Step by step through a minibinder for an ArsR-type HTH protein

The target is an HTH arsR-type domain-containing protein from Actinomycetes, and the chain shown may be one domain of it. Proteins of this family are typically transcription regulators that bind DNA. The binder is a 66-residue helical minibinder. Structures and outcomes alike were computed, not measured, so the effects described here are likely but remain unverified predictions from a structural model.

Target sequence: MVRGSDTDLPSTPDVLRALGDPVRWEIVRQLAGVGELACGRLEETLPISKSTISYHARILSRAGLLSVRKEGRNHFYTLRRDTLRGLIAELAEVAPPHRATAAANRTTAPPTVDGATELPTW
Starting design: SNAKERAKEIARKLEEKGKTDAARDLKKKIDELERAAKESGEEDSEELEEVYEMVADEYEEKLNAN

Backbone model:
């Protein structure tokens, strides 16, 4: 299969690069707490101009972290959590979740579903 | 970038027309964007060019207003 353009899905390094700026991280943090956030609200909390917010929002959007809805002259931003979940999955490949895994490391504990035709008991 | 140079030219024209407050405001926005792009490591991005175009358009309107 041949890649045809720069419109492919953002890579893990691209997502990390977009998140690696203090202003963009703060934008993501504010978006995480709401369903949608107006650009004007970001102007109230960030010490930067609307133009610079737009610049950062465009970078986040290119990385697939943010979507933009326009209503007249107003811009509304939504966090794309699927992109973040993808990043989390990639990081888990590098550093798998730590488990209380002494039993799992032995791999000898069968599931307790041996009585699948019975009601589970504690 | 081409849009950044256009914005700088608009700032010069604003000063020539005596619109010194607008010229100063535009220069501050240009400087702010330059710093943000440098800190991002993406000084030649399409995103930066698009934002400079938006800023240039806004201040060109001020340049042409009477």

In the starting model, the binder met the target through its helices 2 and 3. Tyr55 of the target lay at the center, touched by the binder's Leu33, Ala36, Glu47, Leu48 and Val51. On one side, the binder's Glu32 contacted Ile48 and Thr52 and hydrogen-bonded to Ser49 and Thr52, including the backbone of Ser49. On the other, its Glu47 and Glu50 formed salt bridges with the target's Arg62 and Arg58. Ser40 hydrogen-bonded to the target's Arg24, while Glu39 sat near the target's Asp21, a like charge. Each step below tried one or two mutations on the best design so far, called the baseline.

In step 1, what isoleucine in place of Leu33 was predicted to do to binding was weaken it, by a large margin. Leu33, on helix 2, had rested against the target's Thr52 and Tyr55. With isoleucine, the model no longer gave a dependable placement, so no new contacts can be read. The two side chains are equally greasy, so the difference probably lies in shape. The baseline kept Leu33.

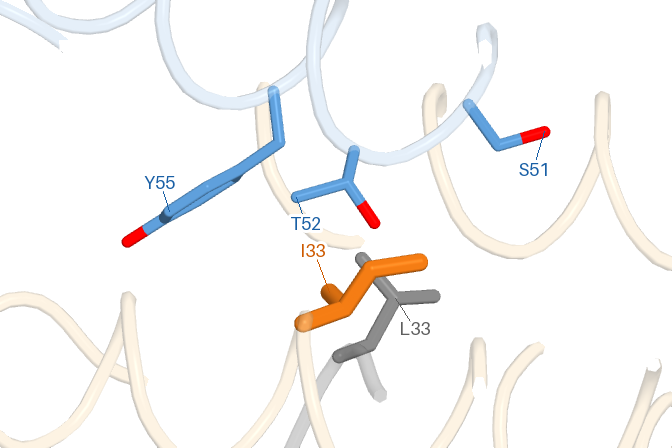
Isoleucine in place of Leu33, with the old side chain in gray, the new one in orange and the target's Ser51, Thr52 and Tyr55 in blue. The close-ups each come from a single predicted structure, whose polar contacts are dashed; only those that persist from model to model count as bonds in the text.

In step 2, methionine in place of Ser40 together with leucine in place of Glu42 was expected to lower affinity for the target greatly. Ser40, on helix 2, had hydrogen-bonded to the target's Arg24; Glu42, in the following loop, only grazed Arg17, Tyr55 and Ile59. Both new side chains are greasy and cannot replace that polar contact, a plausible reason for the loss. The pair was tested together, so the blame cannot be divided, and the baseline was unchanged.

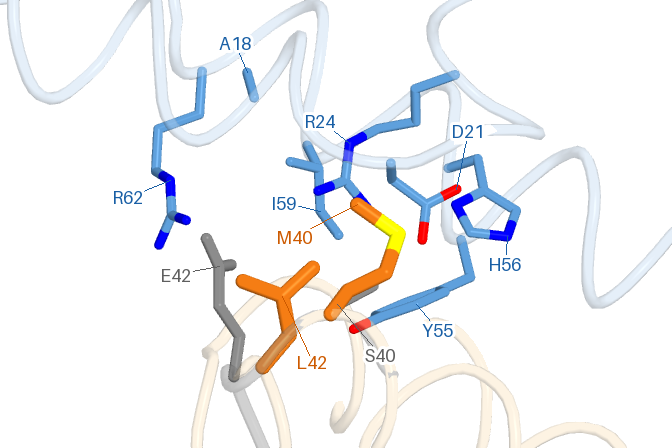
Methionine in place of Ser40 and leucine in place of Glu42, laid onto the earlier pose, near the target's Arg24, Tyr55, Ile59 and Arg62.

In step 3, provided lysine in place of Glu32 was present, the binder's hold on the target was predicted to loosen severely. Glu32, on helix 2, had touched Ile48 and Thr52 of the target and held Ser49 and Thr52 through hydrogen bonds. Lysine reverses the charge, and probably could not reproduce that polar network. The model offered no trustworthy arrangement to show what replaced it, and Glu32 stayed in the baseline.

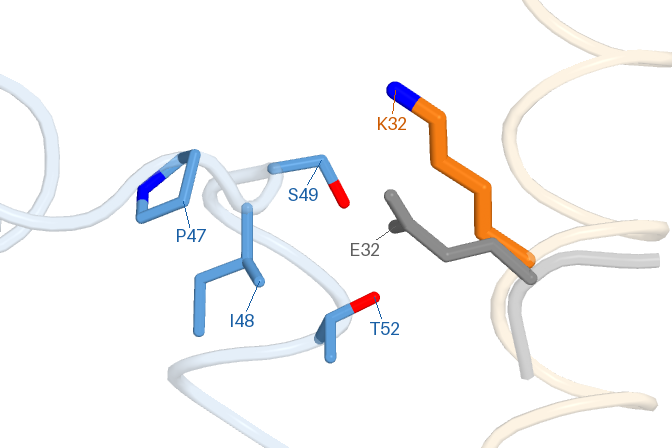
Lysine in place of Glu32, with the target's Pro47, Ile48, Ser49 and Thr52.

In step 4, what aspartate in place of Glu47 and threonine in place of Val55 were jointly predicted to do to binding was weaken it, again by a large margin. Both positions are on helix 3. Glu47 had lain against the target's Tyr55, Arg58 and Ile59 and paired with Arg62, while Val55 made only slight contact with Ser51. The shorter acid may have reached the target less well, but this pair does not separate the two effects. The baseline stood.

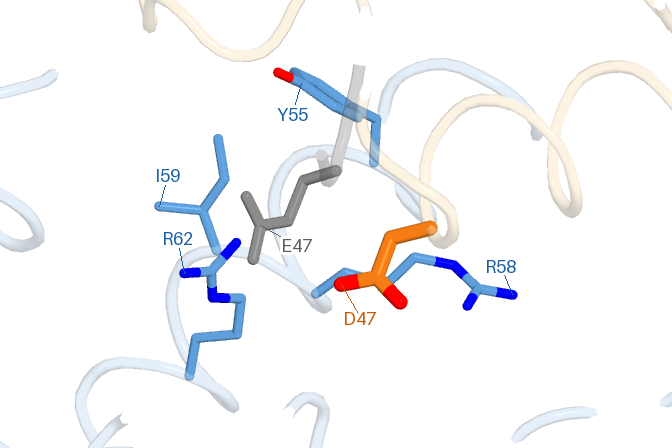
Aspartate in place of Glu47, from the double mutant, with the target's Tyr55, Arg58, Ile59 and Arg62.

In step 5, aspartate in place of Glu47, now alone, was expected to lower affinity for the target, though less drastically than the pair had. Asp47 kept its salt bridge with the target's Arg62 and its contact with Arg58, but lost Tyr55 and Ile59. The charge was the same, so the shorter side chain is the likely cause. The comparison also suggests that threonine at position 55 added to the earlier loss. Glu47 remained in the baseline.

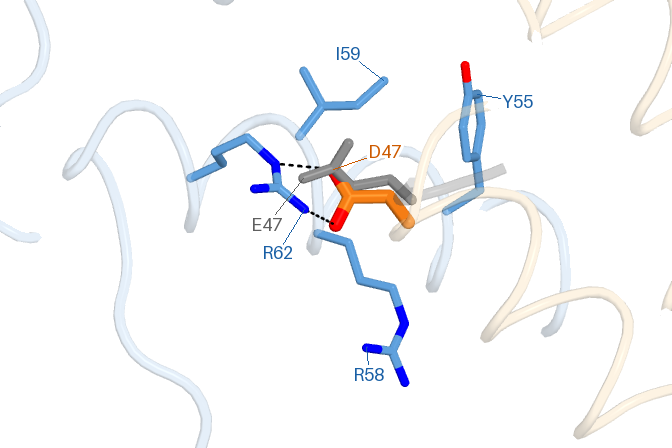
Aspartate in place of Glu47 as a single mutation, with the target's Tyr55, Arg58, Ile59 and Arg62.

In step 6, provided aspartate in place of Glu50 was present, the binder's hold on the target was predicted to stay about the same. Position 50, also on helix 3, faces the target's Arg58. Glutamate had both rested against that arginine and formed a salt bridge with it, and aspartate did the same. Keeping the negative charge was apparently enough here. With no clear gain, the baseline kept Glu50.

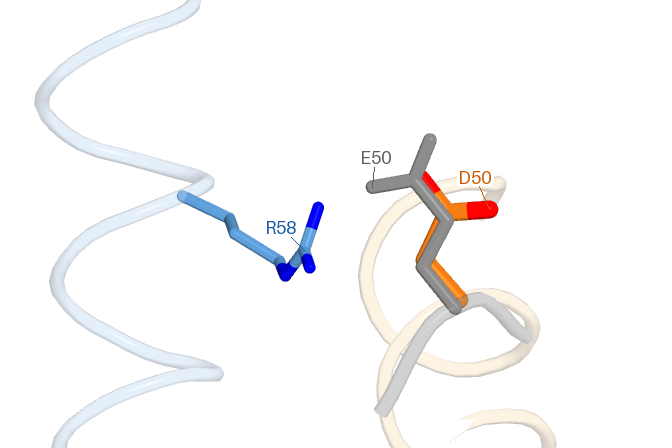
Aspartate in place of Glu50, with the target's Arg58.

In step 7, what arginine in place of Glu42 was predicted to do to binding was leave it about as it was. In the baseline, this loop residue made only glancing contact with the target's Arg17, Tyr55 and Ile59. Arginine settled against Ile59 instead. Reversing the charge might have been expected to matter near the target's arginines, but the original contact was so slight that there was probably little to lose. Glu42 was retained.

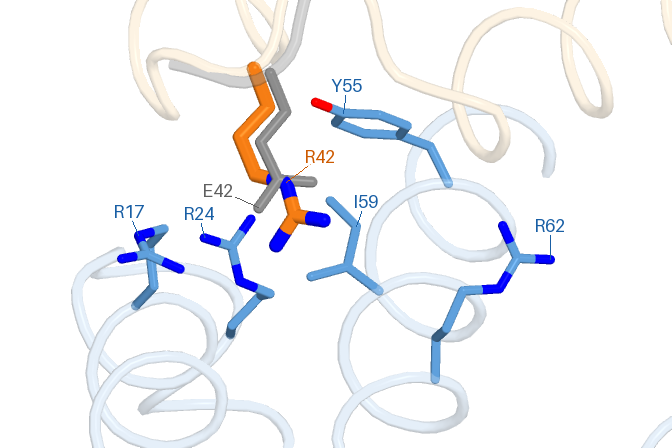
Arginine in place of Glu42, with the target's Arg17, Tyr55, Ile59 and Arg62.

In step 8, arginine in place of Lys8 together with methionine in place of Ser40 was expected to lower affinity for the target greatly. Lys8, on helix 1, had no lasting contact with the target, and arginine preserves its positive charge. Suspicion therefore falls on methionine, which cannot replace serine's hydrogen bond to the target's Arg24, though the pair does not prove it. The model gave no reliable placement, and neither mutation was carried forward.

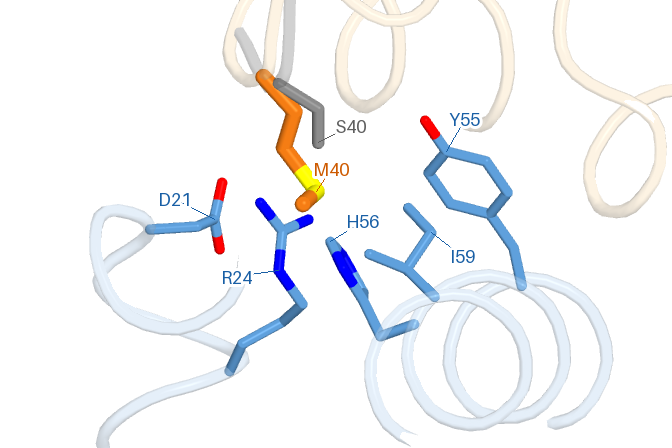
Methionine in place of Ser40, from the double mutant, laid onto the earlier pose near the target's Asp21, Arg24 and Tyr55.

In step 9, provided aspartate in place of Ser40 was present, the binder's hold on the target was predicted to tighten. Where serine had offered the target's Arg24 a hydrogen bond, aspartate formed a salt bridge with it and also hydrogen-bonded to Tyr55. The added negative charge probably suits Arg24 well enough to outweigh the nearby like charge of the target's Asp21. Leu33 also gained contact with Ser51. Asp40 entered the baseline.

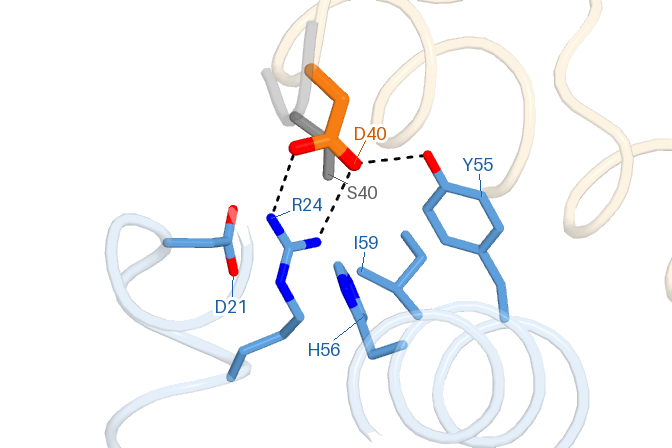
Aspartate in place of Ser40, with the target's Asp21, Arg24 and Tyr55.

In step 10, what arginine in place of Glu39 and leucine in place of Val55 were jointly predicted to do to binding was strengthen it. Glu39, on helix 2, had no steady contact in the baseline; Arg39 formed a salt bridge with the target's Asp21. On helix 3, Leu55 met Ser51 more fully than valine had. Opposite charges at position 39 offer a sensible explanation, but the contribution of each mutation is unknown. Both joined the baseline.

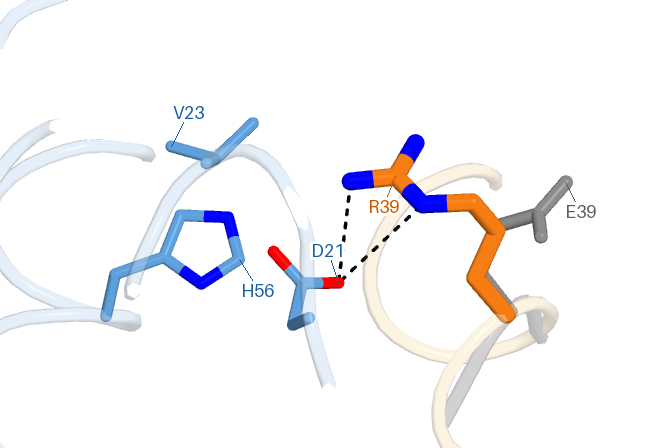
Arginine in place of Glu39, from the double mutant, with the target's Asp21, Val23 and His56.

In step 11, asparagine in place of Asp40 was expected to lower affinity for the target. Asparagine is close to aspartate in size but carries no charge, and the salt bridge with the target's Arg24 disappeared, as did the hydrogen bond to Tyr55. The binder took up a different pose, in which Asn40 lay against Arg62. Loss of the negative charge is the likeliest reason, although the shift in pose blurs the comparison. Asp40 stayed.

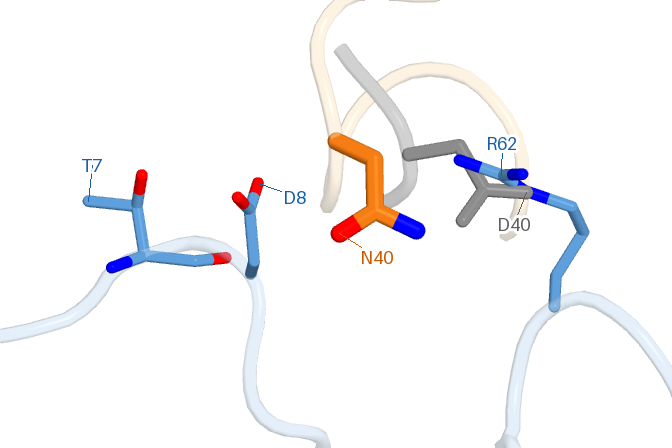
Asparagine in place of Asp40, with the old binder laid onto the new pose and the target's Thr7, Asp8 and Arg62.

In step 12, provided leucine in place of Glu32 and tyrosine in place of Leu33 were both present, the binder's hold on the target was predicted to loosen severely. These neighbors on helix 2 had different jobs: Glu32 hydrogen-bonded to the target's Ser49 and Thr52, while Leu33 nestled against Ser51, Thr52 and Tyr55. The swap removed the acid from one position and put a bulkier, aromatic ring at the other. Either could have done the damage, and no dependable pose helps decide. The baseline was unchanged.

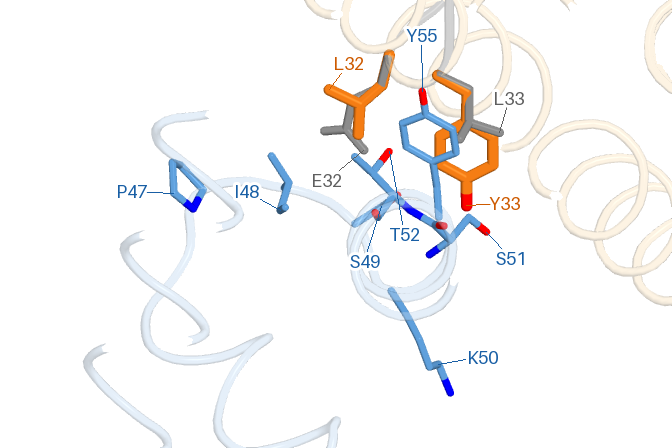
Leucine in place of Glu32 and tyrosine in place of Leu33, laid onto the earlier pose near the target's Ser49, Ser51, Thr52 and Tyr55.

In step 13, what histidine in place of Leu48 was predicted to do to binding was weaken it, by a large margin. Leu48, on helix 3, had pressed against the target's Tyr55; histidine made only marginal contact there. Being more polar, it is probably a poorer partner for that aromatic surface. Glu42 gained contact with Ile59 and a salt bridge with Arg62, but Glu46 lost its own salt bridge with Arg62, and Glu47 its contact with Tyr55. Leu48 stayed in the baseline.

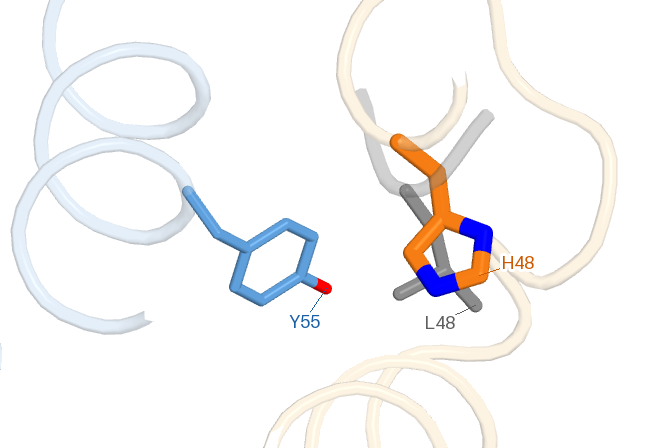
Histidine in place of Leu48, with the target's Tyr55.

In step 14, asparagine in place of Arg39 was expected to leave affinity for the target about the same. Arginine had made a salt bridge with the target's Asp21, and asparagine made a hydrogen bond to that same residue. A polar, uncharged partner was apparently an adequate substitute, which suggests that a full positive charge is not essential here. Arg39 was kept in the baseline.

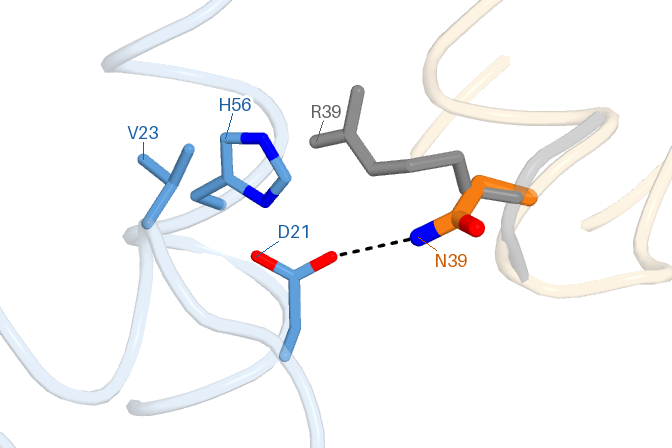
Asparagine in place of Arg39, with the target's Asp21, Val23 and His56.

In step 15, provided threonine in place of Glu32 was present, the binder's hold on the target was predicted to loosen. Threonine is polar but shorter and uncharged. It lost glutamate's contacts with the target's Ile48, Ser49 and Thr52, and instead touched and hydrogen-bonded to Tyr55 in an altered pose. One new hydrogen bond probably did not make up for the network that glutamate had held. Glu32 remained.

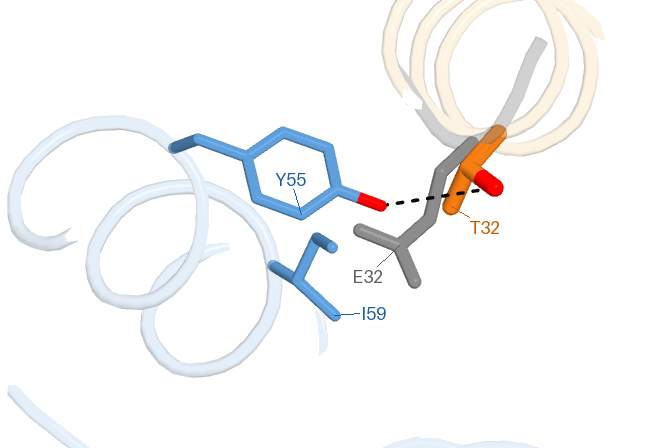
Threonine in place of Glu32, with the old binder laid onto the new pose and the target's Tyr55 and Ile59.

In step 16, what phenylalanine in place of Leu33 and glycine in place of Glu61 were jointly predicted to do to binding was weaken it greatly. Leu33 had fitted against the target's Ser51, Thr52 and Tyr55, whereas Glu61, far along helix 3, had no steady contact. Phenylalanine is greasy but bulkier, and may not fit the same space. Glycine can also loosen a helix, so the cause remains shared. Neither mutation was carried forward.

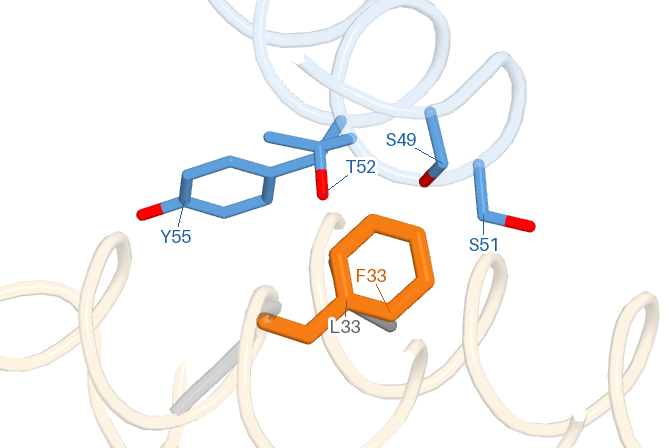
Phenylalanine in place of Leu33, from the double mutant, laid onto the earlier pose near the target's Ser49, Ser51, Thr52 and Tyr55.

In step 17, arginine in place of Lys29 was expected to raise affinity for the target. Lys29, on helix 2, had rested against the target's Ser49. Arginine kept that contact and added a hydrogen bond to Ser51, a likely source of the gain. Other contacts shifted too: Ala37 and Glu42 now reached Tyr55, while Glu47 lost it and Glu46 gave up its salt bridge with Arg62. Arg29 became part of the baseline.

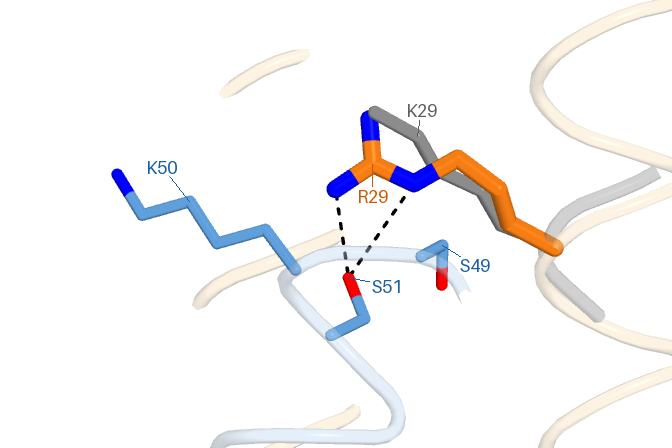
Arginine in place of Lys29, with the target's Ser49, Lys50 and Ser51.

In step 18, provided glutamine in place of Arg29 and glycine in place of Glu42 were both present, the binder's hold on the target was predicted to stay about the same. Glutamine preserved the contact with the target's Ser49 and the hydrogen bond to Ser51. Glycine, with no side chain to speak of, gave up Glu42's contacts with Tyr55 and Ile59 and its salt bridge with Arg62. Glu46 regained a salt bridge with Arg62 and Glu47 its contact with Tyr55, which may have offset that loss. The baseline kept Arg29 and Glu42.

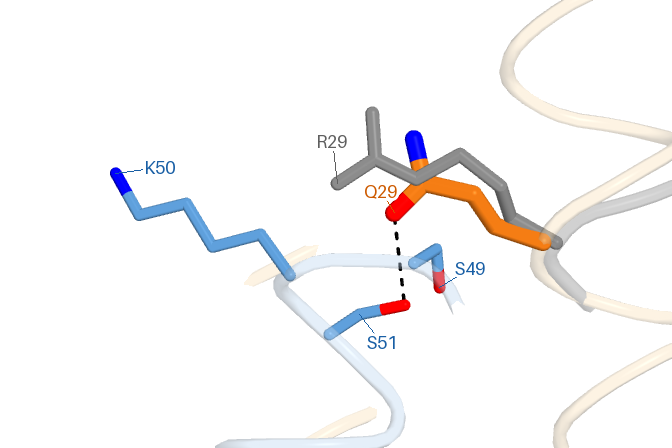
Glutamine in place of Arg29, from the double mutant, with the target's Ser49, Lys50 and Ser51.

In step 19, what isoleucine in place of Leu55 was predicted to do to binding was leave it about as it was. Isoleucine settled against the target's Ser51, which leucine had only brushed in this baseline, while Leu33 lost its own contact with Ser51. The two side chains are similar in size and greasiness, so a small difference is unsurprising at this lightly engaged position. Leu55 was retained.

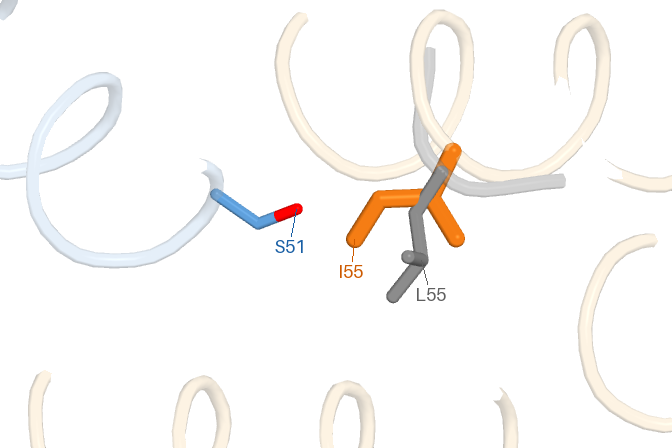
Isoleucine in place of Leu55, with the target's Ser51.

The best design overall was therefore the baseline set at step 17, carrying Arg29, Arg39, Asp40 and Leu55. Its predicted binding was far better than that of the starting design.

Final design: SNAKERAKEIARKLEEKGKTDAARDLKKRIDELERAAKRDGEEDSEELEEVYEMLADEYEEKLNAN

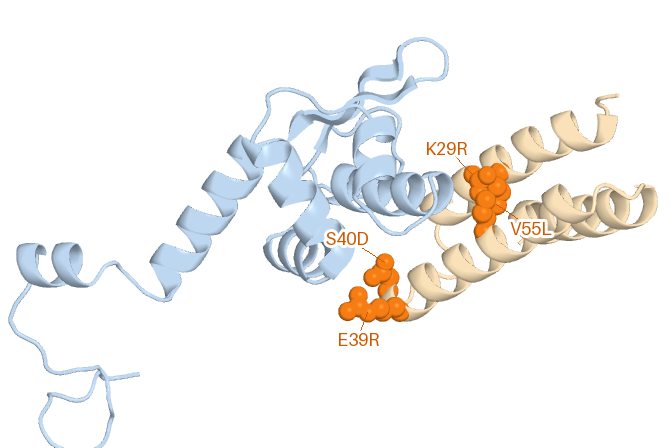
The whole final complex, with the target in pale blue, the binder in pale orange and the side chains that differ from the start as orange spheres.

Taken together, the predictions favor a binder that surrounds the target's Tyr55 with well-fitted greasy side chains and meets its charged neighbors with opposite charges. Leucine is favored at positions 33 and 48. Isoleucine at 33 was predicted to be costly by itself; tyrosine and phenylalanine there also accompanied large losses, but each came with a second mutation. Histidine at 48 was predicted to be a poor exchange.

Position 32 appears to want glutamate, able to hold the target's Ser49 and Thr52; lysine and threonine were each predicted to be worse, and leucine failed in a pair. Position 40 favors aspartate, facing Arg24, over serine or asparagine, and both pairs containing methionine there fared badly. Glutamate is preferred over the shorter aspartate at 47, whereas either acid seems to serve at 50, opposite Arg58.

Elsewhere there is more freedom. At position 39, arginine or asparagine can engage Asp21, though arginine's own share of the gain was never separated from that of Leu55. At 55, leucine and isoleucine look interchangeable, while threonine is doubtful. Arginine is favored over lysine at 29, and glutamine may serve there too, though it was tested only alongside glycine at 42. Position 42 itself tolerated arginine. What the predictions advise against is disturbing the close fit around Tyr55, giving up the polar hold on Ser49 and Thr52, or removing the negative charge that faces Arg24.